# Side-chain replacements in a nanobody against a stress-response barrel protein

The target is a bacterial stress-response A/B barrel domain-containing protein.

Target sequence: MVRHVVMWRLKEDAGGKGRKEYAAMLAGELEGLGGLIPGILSIQAGVDHGCPGEGFDLVLVSDFPDWDALEAYQLHPEHERVRALVAGAAASRAVVDYQIS

Starting nanobody, numbered sequentially along the chain: QVQLQESGGGLVQAGGSLRLSCAAAGRTDNIYSMGWFRQAPGKEREFVGTMIWSDGSTYYADSVKGRFIISRDNAKNTVYLQMNSLKPEDTAVYYCAAFVYDRRSRRPTDYWGQGTQVTVSS

A model of the two together, with the target as the first chain:
Amino acid sequence: MVRHVVMWRLKEDAGGKGRKEYAAMLAGELEGLGGLIPGILSIQAGVDHGCPGEGFDLVLVSDFPDWDALEAYQLHPEHERVRALVAGAAASRAVVDYQIS
Amino acid sequence: QVQLQESGGGLVQAGGSLRLSCAAAGRTDNIYSMGWFRQAPGKEREFVGTMIWSDGSTYYADSVKGRFIISRDNAKNTVYLQMNSLKPEDTAVYYCAAFVYDRRSRRPTDYWGQGTQVTVSS
Repeated sequence: MVRHVVMWRLKEDAGGKGRKEYAAMLAGELEGLGGLIPGILSIQAGVDHGCPGEGFDLVLVSDFPDWDALEAYQLHPEHERVRALVAGAAASRAVVDYQIS
Repeated sequence: QVQLQESGGGLVQAGGSLRLSCAAAGRTDNIYSMGWFRQAPGKEREFVGTMIWSDGSTYYADSVKGRFIISRDNAKNTVYLQMNSLKPEDTAVYYCAAFVYDRRSRRPTDYWGQGTQVTVSS
């Protein structure tokens, strides 16, 4: 089993939404991939509860059967759409992928 | 290490057509898809469509389906967006994107062009 963890710090965006509200919308898009992309064992996104400036704003935690399933997920067109949405909002990104027995 | 250059934007009357081009240069061997996004002033960036490079499959946003056509020239590493039956609502900066997957790192990387303006007058 492979665990895919991604964290984002969002921009101070003047797009008419607060950072927390925008993070919540993106979390919904990310979790929605569970219904759109086959082969995901679990997918959960969370919005940081803490104060801005000390941590990241948004986290994704997802599990896949193997490395090939993670690759297929990352190459899926629905994933491309959501990744581009998040990338447009993100100031920085961190990712850890690791095997779980 | 992919550079993208969009061209073909401009001013067109409603009902008209434009063809956008996006040429990829640099390390293009790992591109797995190329696509188009757009952003109108004061709005979020919106998905338009993408082409999977291995088999030519295309995917479109509902708002453009049936009006916009993505095609490619493999010899030139170029993707095209043929935009037909244009509406004032299609007015935006159009961005080309290349989605690269590195099998060694098992990480995707996205590259973006600078954008080209499309303006549809009523």

Every structure and binding outcome here comes from prediction, and nothing has been measured.

## Y32W, S33Y and I52H

Problem: How does the starting binder fare with Y32W and S33Y in CDR1 and I52H in CDR2?

Solution: The mutant ranks lower and yields no reliable complex. Originally, binder Y32 rests against target L75, S33 hydrogen-bonds to target E80, and I52 grazes target P77 and E80. Larger rings may crowd this helical surface, though no single replacement can be blamed.

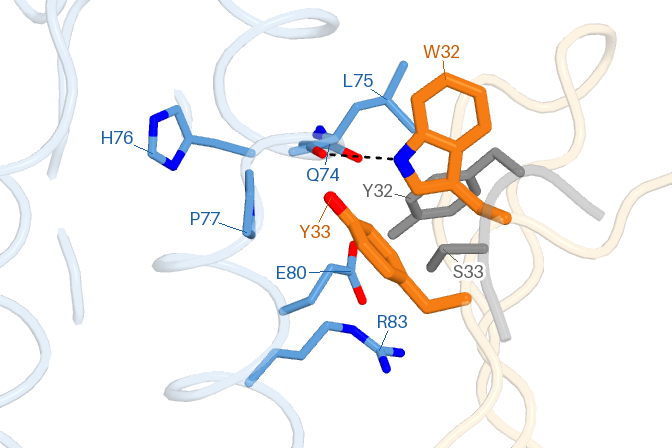
S33Y and Y32W near target L75 and E80, with old side chains gray, new ones orange and target residues blue. These views use one predicted model apiece and draw its polar contacts as dashes; a bond that most other predictions lack is treated as absent in the text.

## T50Y and R106L

Problem: What happens when the starting binder takes T50Y in CDR2 and R106L in CDR3?

Solution: It underperforms in silico, and its placement becomes uncertain. Binder T50 originally hydrogen-bonds to target E80, while R106 lies against target W67. Tyrosine may be too large for the threonine's place, and leucine lacks arginine's reach and charge.

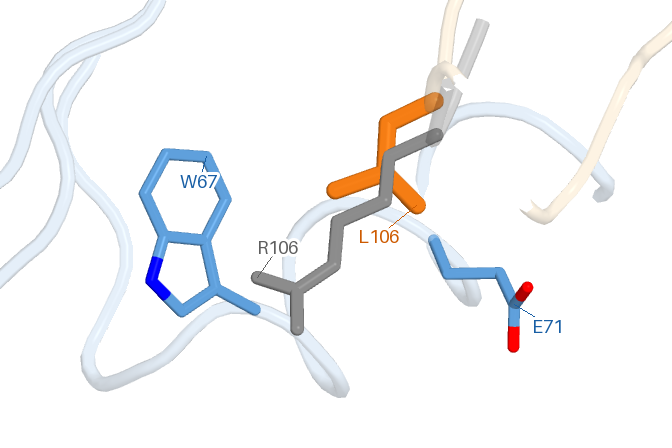
R106L beside target W67 and E71.

## I52L and P108L

Problem: Does the starting binder benefit from I52L in CDR2 and P108L in CDR3?

Solution: Predicted affinity is higher, and both replacements carry forward. Binder L52 fits more closely against target P77 and E80. Binder P108 nestles against target Q74 and R83, whereas L108 only skims Q74, L75 and H79. The binder repositions, gaining hydrogen bonds from its Y32 to the target H76 backbone and from its R45 backbone to target K11. Removing proline may let CDR3 relax, but the two effects are not separated.

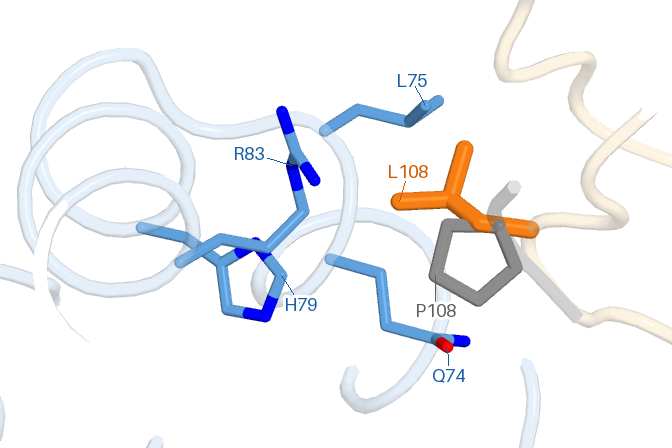
P108L among target Q74, L75, H79 and R83.

## R106P and T109S

Problem: How do R106P and T109S, both in CDR3, affect the best design so far?

Solution: The mutant is predicted to bind more weakly. Binder R106 offers contact with target W67, a salt bridge to D68 and a backbone hydrogen bond to Q74. In the shifted complex, proline merely brushes target D97, and position 109 goes from no lasting contact to grazing target R83. Proline has neither a charge nor a backbone NH, which plausibly contributes.

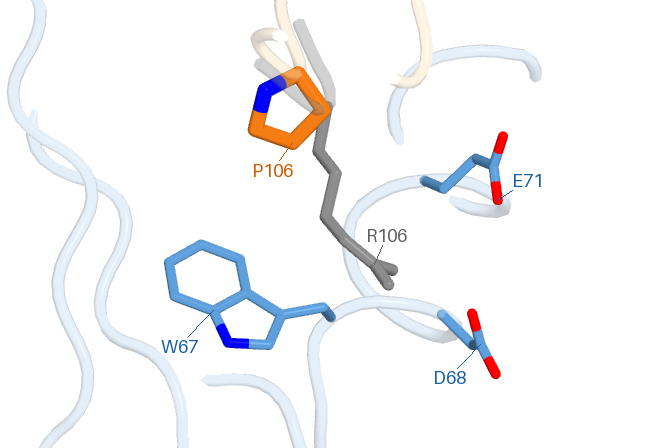
R106P near target W67, D68 and E71.

## L52M, Y101K and R107F

Problem: What follows from L52M in CDR2 with Y101K and R107F in CDR3?

Solution: Predicted affinity is far lower, with no dependable binding arrangement. In the parent, binder L52 meets target P77 and E80, Y101 hydrogen-bonds to target E71 and covers L75, and R107 touches target V95 and pairs with D97. Losing both the tyrosine ring and that charge pair could be costly.

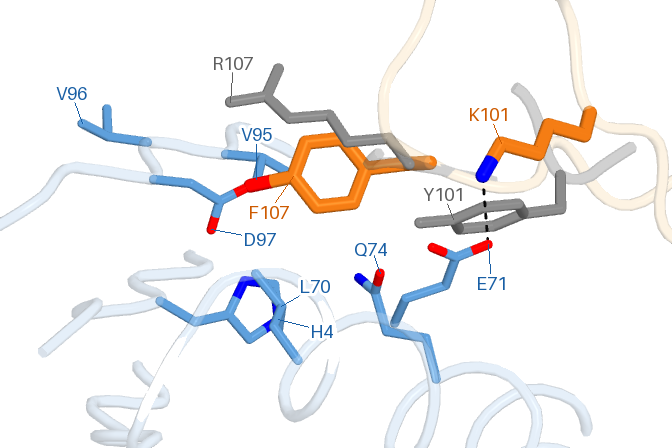
R107F and Y101K near target E71, V95 and D97.

## R106W and R107V

Problem: Can the neighboring CDR3 arginines be exchanged through R106W and R107V?

Solution: This mutant ranks far lower and cannot be placed with confidence. In the parent, binder R106 and R107 form salt bridges with target D68 and D97, respectively. Neither hydrophobic replacement can do so, suggesting that this acidic region suits positive charge.

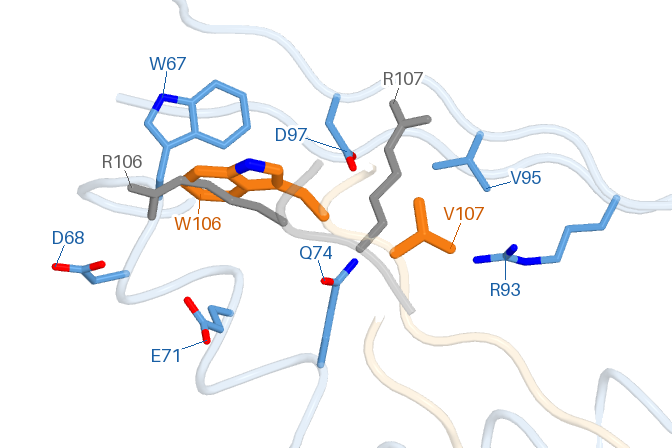
R106W and R107V near target W67, D68 and D97.

## Y32A and L52I

Problem: How does Y32A in CDR1 fare alongside L52I, which restores the original CDR2 residue?

Solution: The pair outperforms the best design so far in silico and is kept. Binder A32 retains contact with target E80 but gives up tyrosine's contacts with L75 and the H76 backbone. Binder I52 touches target P77 and E80, as leucine does. Elsewhere, binder S33 settles against target E80 and framework F37 reaches target G88, while binder T50 loses its hydrogen bond. A better overall fit may outweigh the losses.

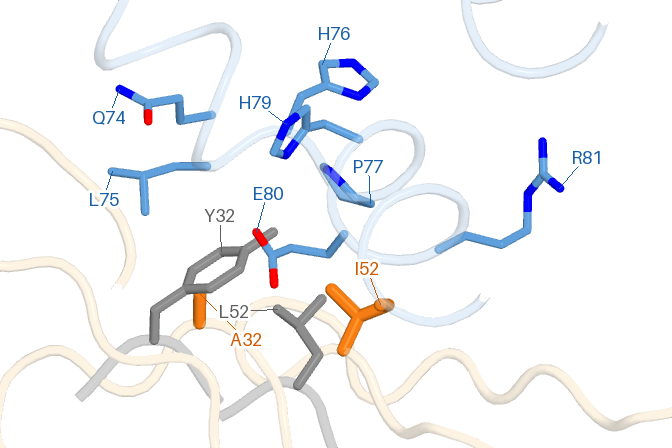
Y32A and L52I near target L75, H76, P77 and E80.

## I52L and R103I

Problem: What is the effect of I52L in CDR2 combined with R103I in CDR3?

Solution: The mutant is predicted to bind much more weakly. Binder position 52 goes from firm contact with target P77 and E80 to skimming L75 and E80. Binder I103 loses arginine's salt bridge to target E71 and finds no stable partner. This comparison alone cannot tell which loss matters.

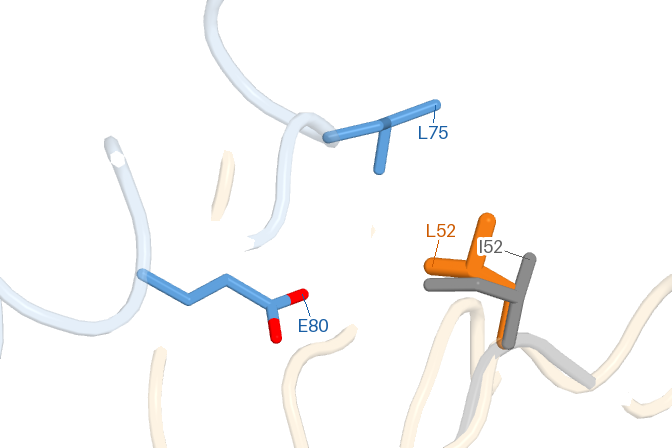
I52L near target L75 and E80, with the old binder overlaid on the new pose.

## I52L, R103I and T109S

Problem: How does the best design so far respond to I52L and R103I plus T109S in CDR3?

Solution: It underperforms by a wide margin in silico. The binder shifts: its L52 leaves target P77 and E80 and only brushes L75, I103 lacks the bridge to target E71, and S109 grazes target R83. Adding serine does not rescue the other replacements.

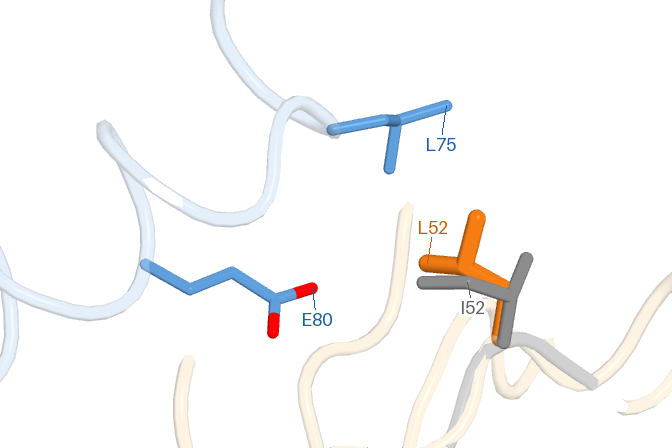
I52L near target L75 and E80, with the earlier binder superimposed on the new pose.

## A32K, Y59Q and F99Q

Problem: What comes of A32K in CDR1, Y59Q in CDR2 and F99Q in CDR3?

Solution: The mutant ranks far lower. Binder position 32 moves from target E80 to L75, and Q59 keeps little of tyrosine's contact with target R81. Binder Q99 hydrogen-bonds to target R83 but loses phenylalanine's contact with A87. Binder S33 also loses its bond to target E80. Glutamines probably cover this helix less well than aromatic rings.

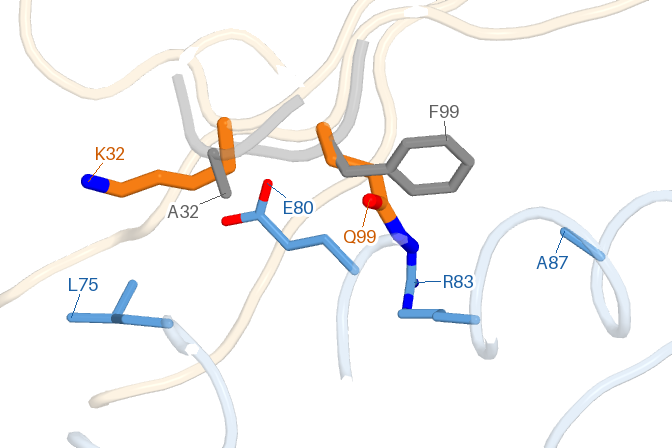
F99Q and A32K near target L75, E80, R83 and A87.

## Y59W, Y101P and R106K

Problem: Does the binder tolerate Y59W in CDR2 with Y101P and R106K in CDR3?

Solution: Predicted affinity is much lower. The binder reorients, and its position 59 trades target R81 for P77. Binder P101 scarcely reaches target E71, losing tyrosine's hydrogen bond and its contact with L75. Binder K106 stays against target W67 but lacks the backbone bond to Q74. The missing tyrosine is a plausible, unisolated cause.

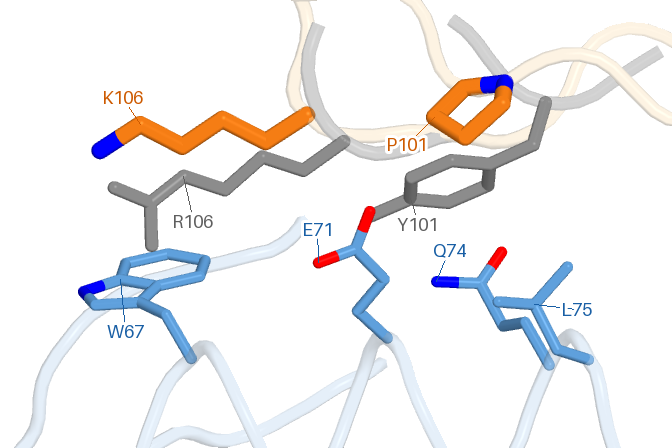
R106K and Y101P near target W67, E71, Q74 and L75.

## N30R and R103I

Problem: What do N30R in CDR1 and R103I in CDR3 do together?

Solution: The ranking is essentially unchanged, and neither is adopted here. Binder position 30, previously free of lasting contacts, now grazes target E71. The salt bridges from binder R103 to target E71 and from binder D110 to target R83 disappear. R103 thus seems dispensable, casting suspicion on I52L in the earlier mutants carrying both I52L and R103I.

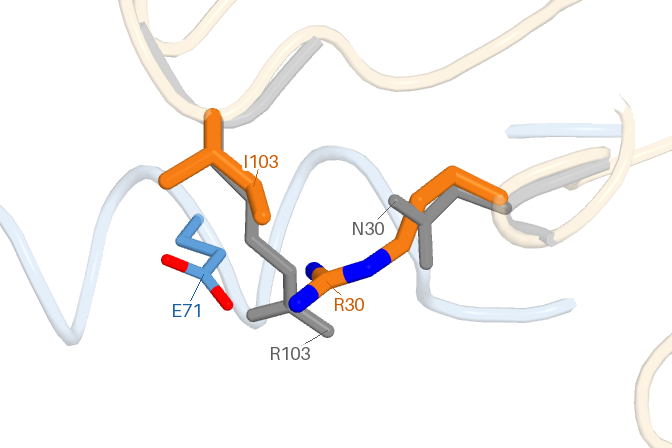
N30R and R103I near target E71.

## A32R, R103I and T109S

Problem: How does A32R in CDR1 combine with R103I and T109S in CDR3?

Solution: The mutant is predicted to bind more tightly, and all three replacements carry forward. Binder R32 spans target L75 and E80, where alanine reaches only E80. Binder I103 keeps just a faint contact with target E71, but the backbones of binder S109 and V100 gain hydrogen bonds to target R83. Binder R106 and L108 lose backbone bonds to target Q74 and R83, respectively. Arginine's long, positive side chain may suit a leucine beside a glutamate, though the credit belongs to the combination.

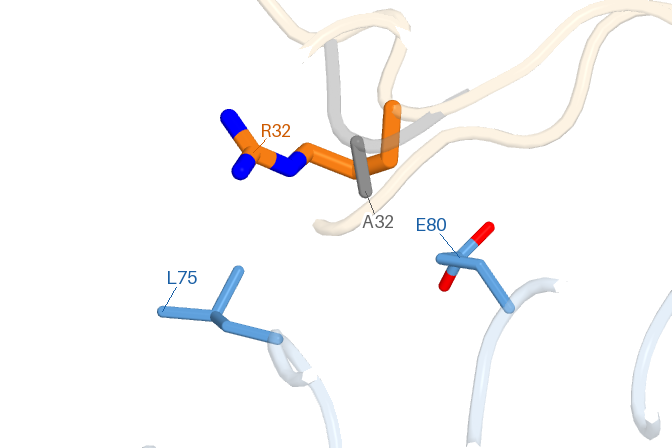
A32R beside target L75 and E80.

## N30R and I52L

Problem: How does the best design so far fare with N30R in CDR1 and I52L in CDR2?

Solution: It ranks much lower with this pair. Neither residue at binder position 30 holds the target, and L52 touches target P77 and E80 just as isoleucine does, so these contacts do not explain the drop. Binder R32 loses target E80, and binder D55 loses target P77. Leucine's different branching may disturb its neighbors, although its earlier success alongside P108L suggests that context matters.

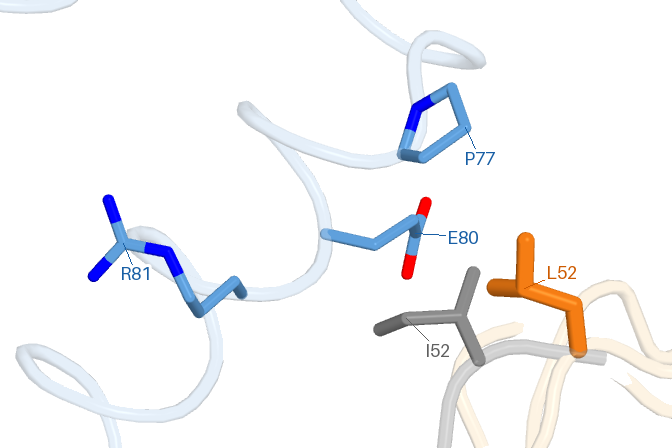
I52L near target P77, E80 and R81.

## S33P, F99P and L108Q

Problem: What results from S33P in CDR1 with F99P and L108Q in CDR3?

Solution: The mutant underperforms badly in silico, giving no trustworthy complex. In the parent, binder S33 hydrogen-bonds to target E80, F99 covers target R83, A84 and A87, and L108 leans on target R83. The replacements remove a hydroxyl and hydrophobic surface, and the prolines may distort both loops.

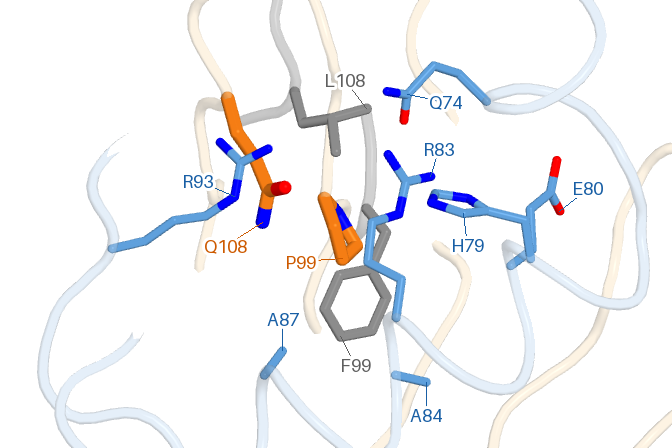
F99P and L108Q near target R83, A84 and A87.

## V100I and Y101F

Problem: What is the effect of V100I and Y101F in CDR3?

Solution: Predicted affinity is far lower. Binder I100 loses valine's backbone hydrogen bond to target R83. Binder F101 still lies against target E71 and L75, but lacks the hydroxyl that bonds to E71 and no longer meets Q74. A new salt bridge from binder R106 to target E71 apparently fails to compensate.

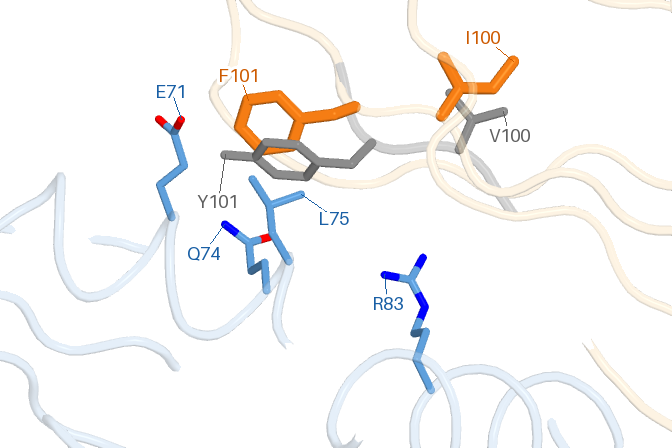
Y101F and V100I near target E71, Q74, L75 and R83.

## What the predictions favor

The best design overall carries Y32R, R103I, P108L and T109S relative to the start. It ranks far above the starting binder and has a confidently predicted interface.

Final sequence: QVQLQESGGGLVQAGGSLRLSCAAAGRTDNIRSMGWFRQAPGKEREFVGTMIWSDGSTYYADSVKGRFIISRDNAKNTVYLQMNSLKPEDTAVYYCAAFVYDIRSRRLSDYWGQGTQVTVSS

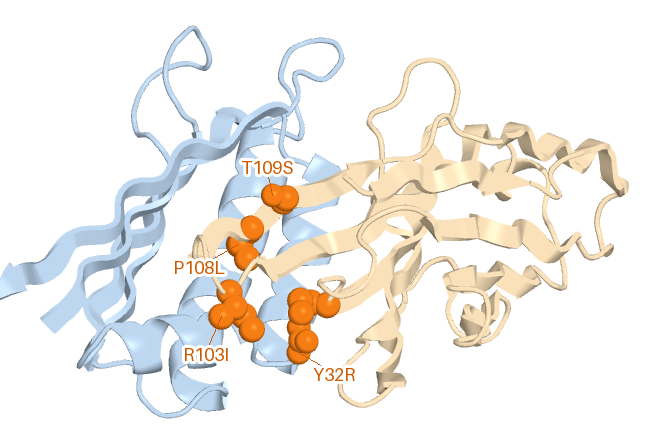
The final complex, with the target pale blue, the binder pale orange and side chains that differ from the start as orange spheres.

The predictions favor a binder that covers the target's helical face with nonpolar surface and well-placed hydrogen bonds. Around target E71, Q74 and L75, they favor binder Y101, with both ring and hydroxyl. Around target L75, P77 and E80, they favor a long R32, a small hydrogen-bonding S33 and a branched I52.

Further along, aromatic binder residues Y59, F99, F37 and F47 cover the target helix from R81 to G88. Target R83 takes backbone hydrogen bonds from binder V100 and S109, a salt bridge from D110 and nonpolar contact from L108. Binder R106 lies against target W67.

Since every mutant combines replacements, individual preferences remain inferences. The predictions discourage bulky rings at binder positions 33 and 50, prolines at 33, 99, 101 and 106, and leucine at 52 once Y32 is gone. They also argue against giving up the aromatic rings at 59 and 99, the tyrosine at 101 or the arginines at 106 and 107.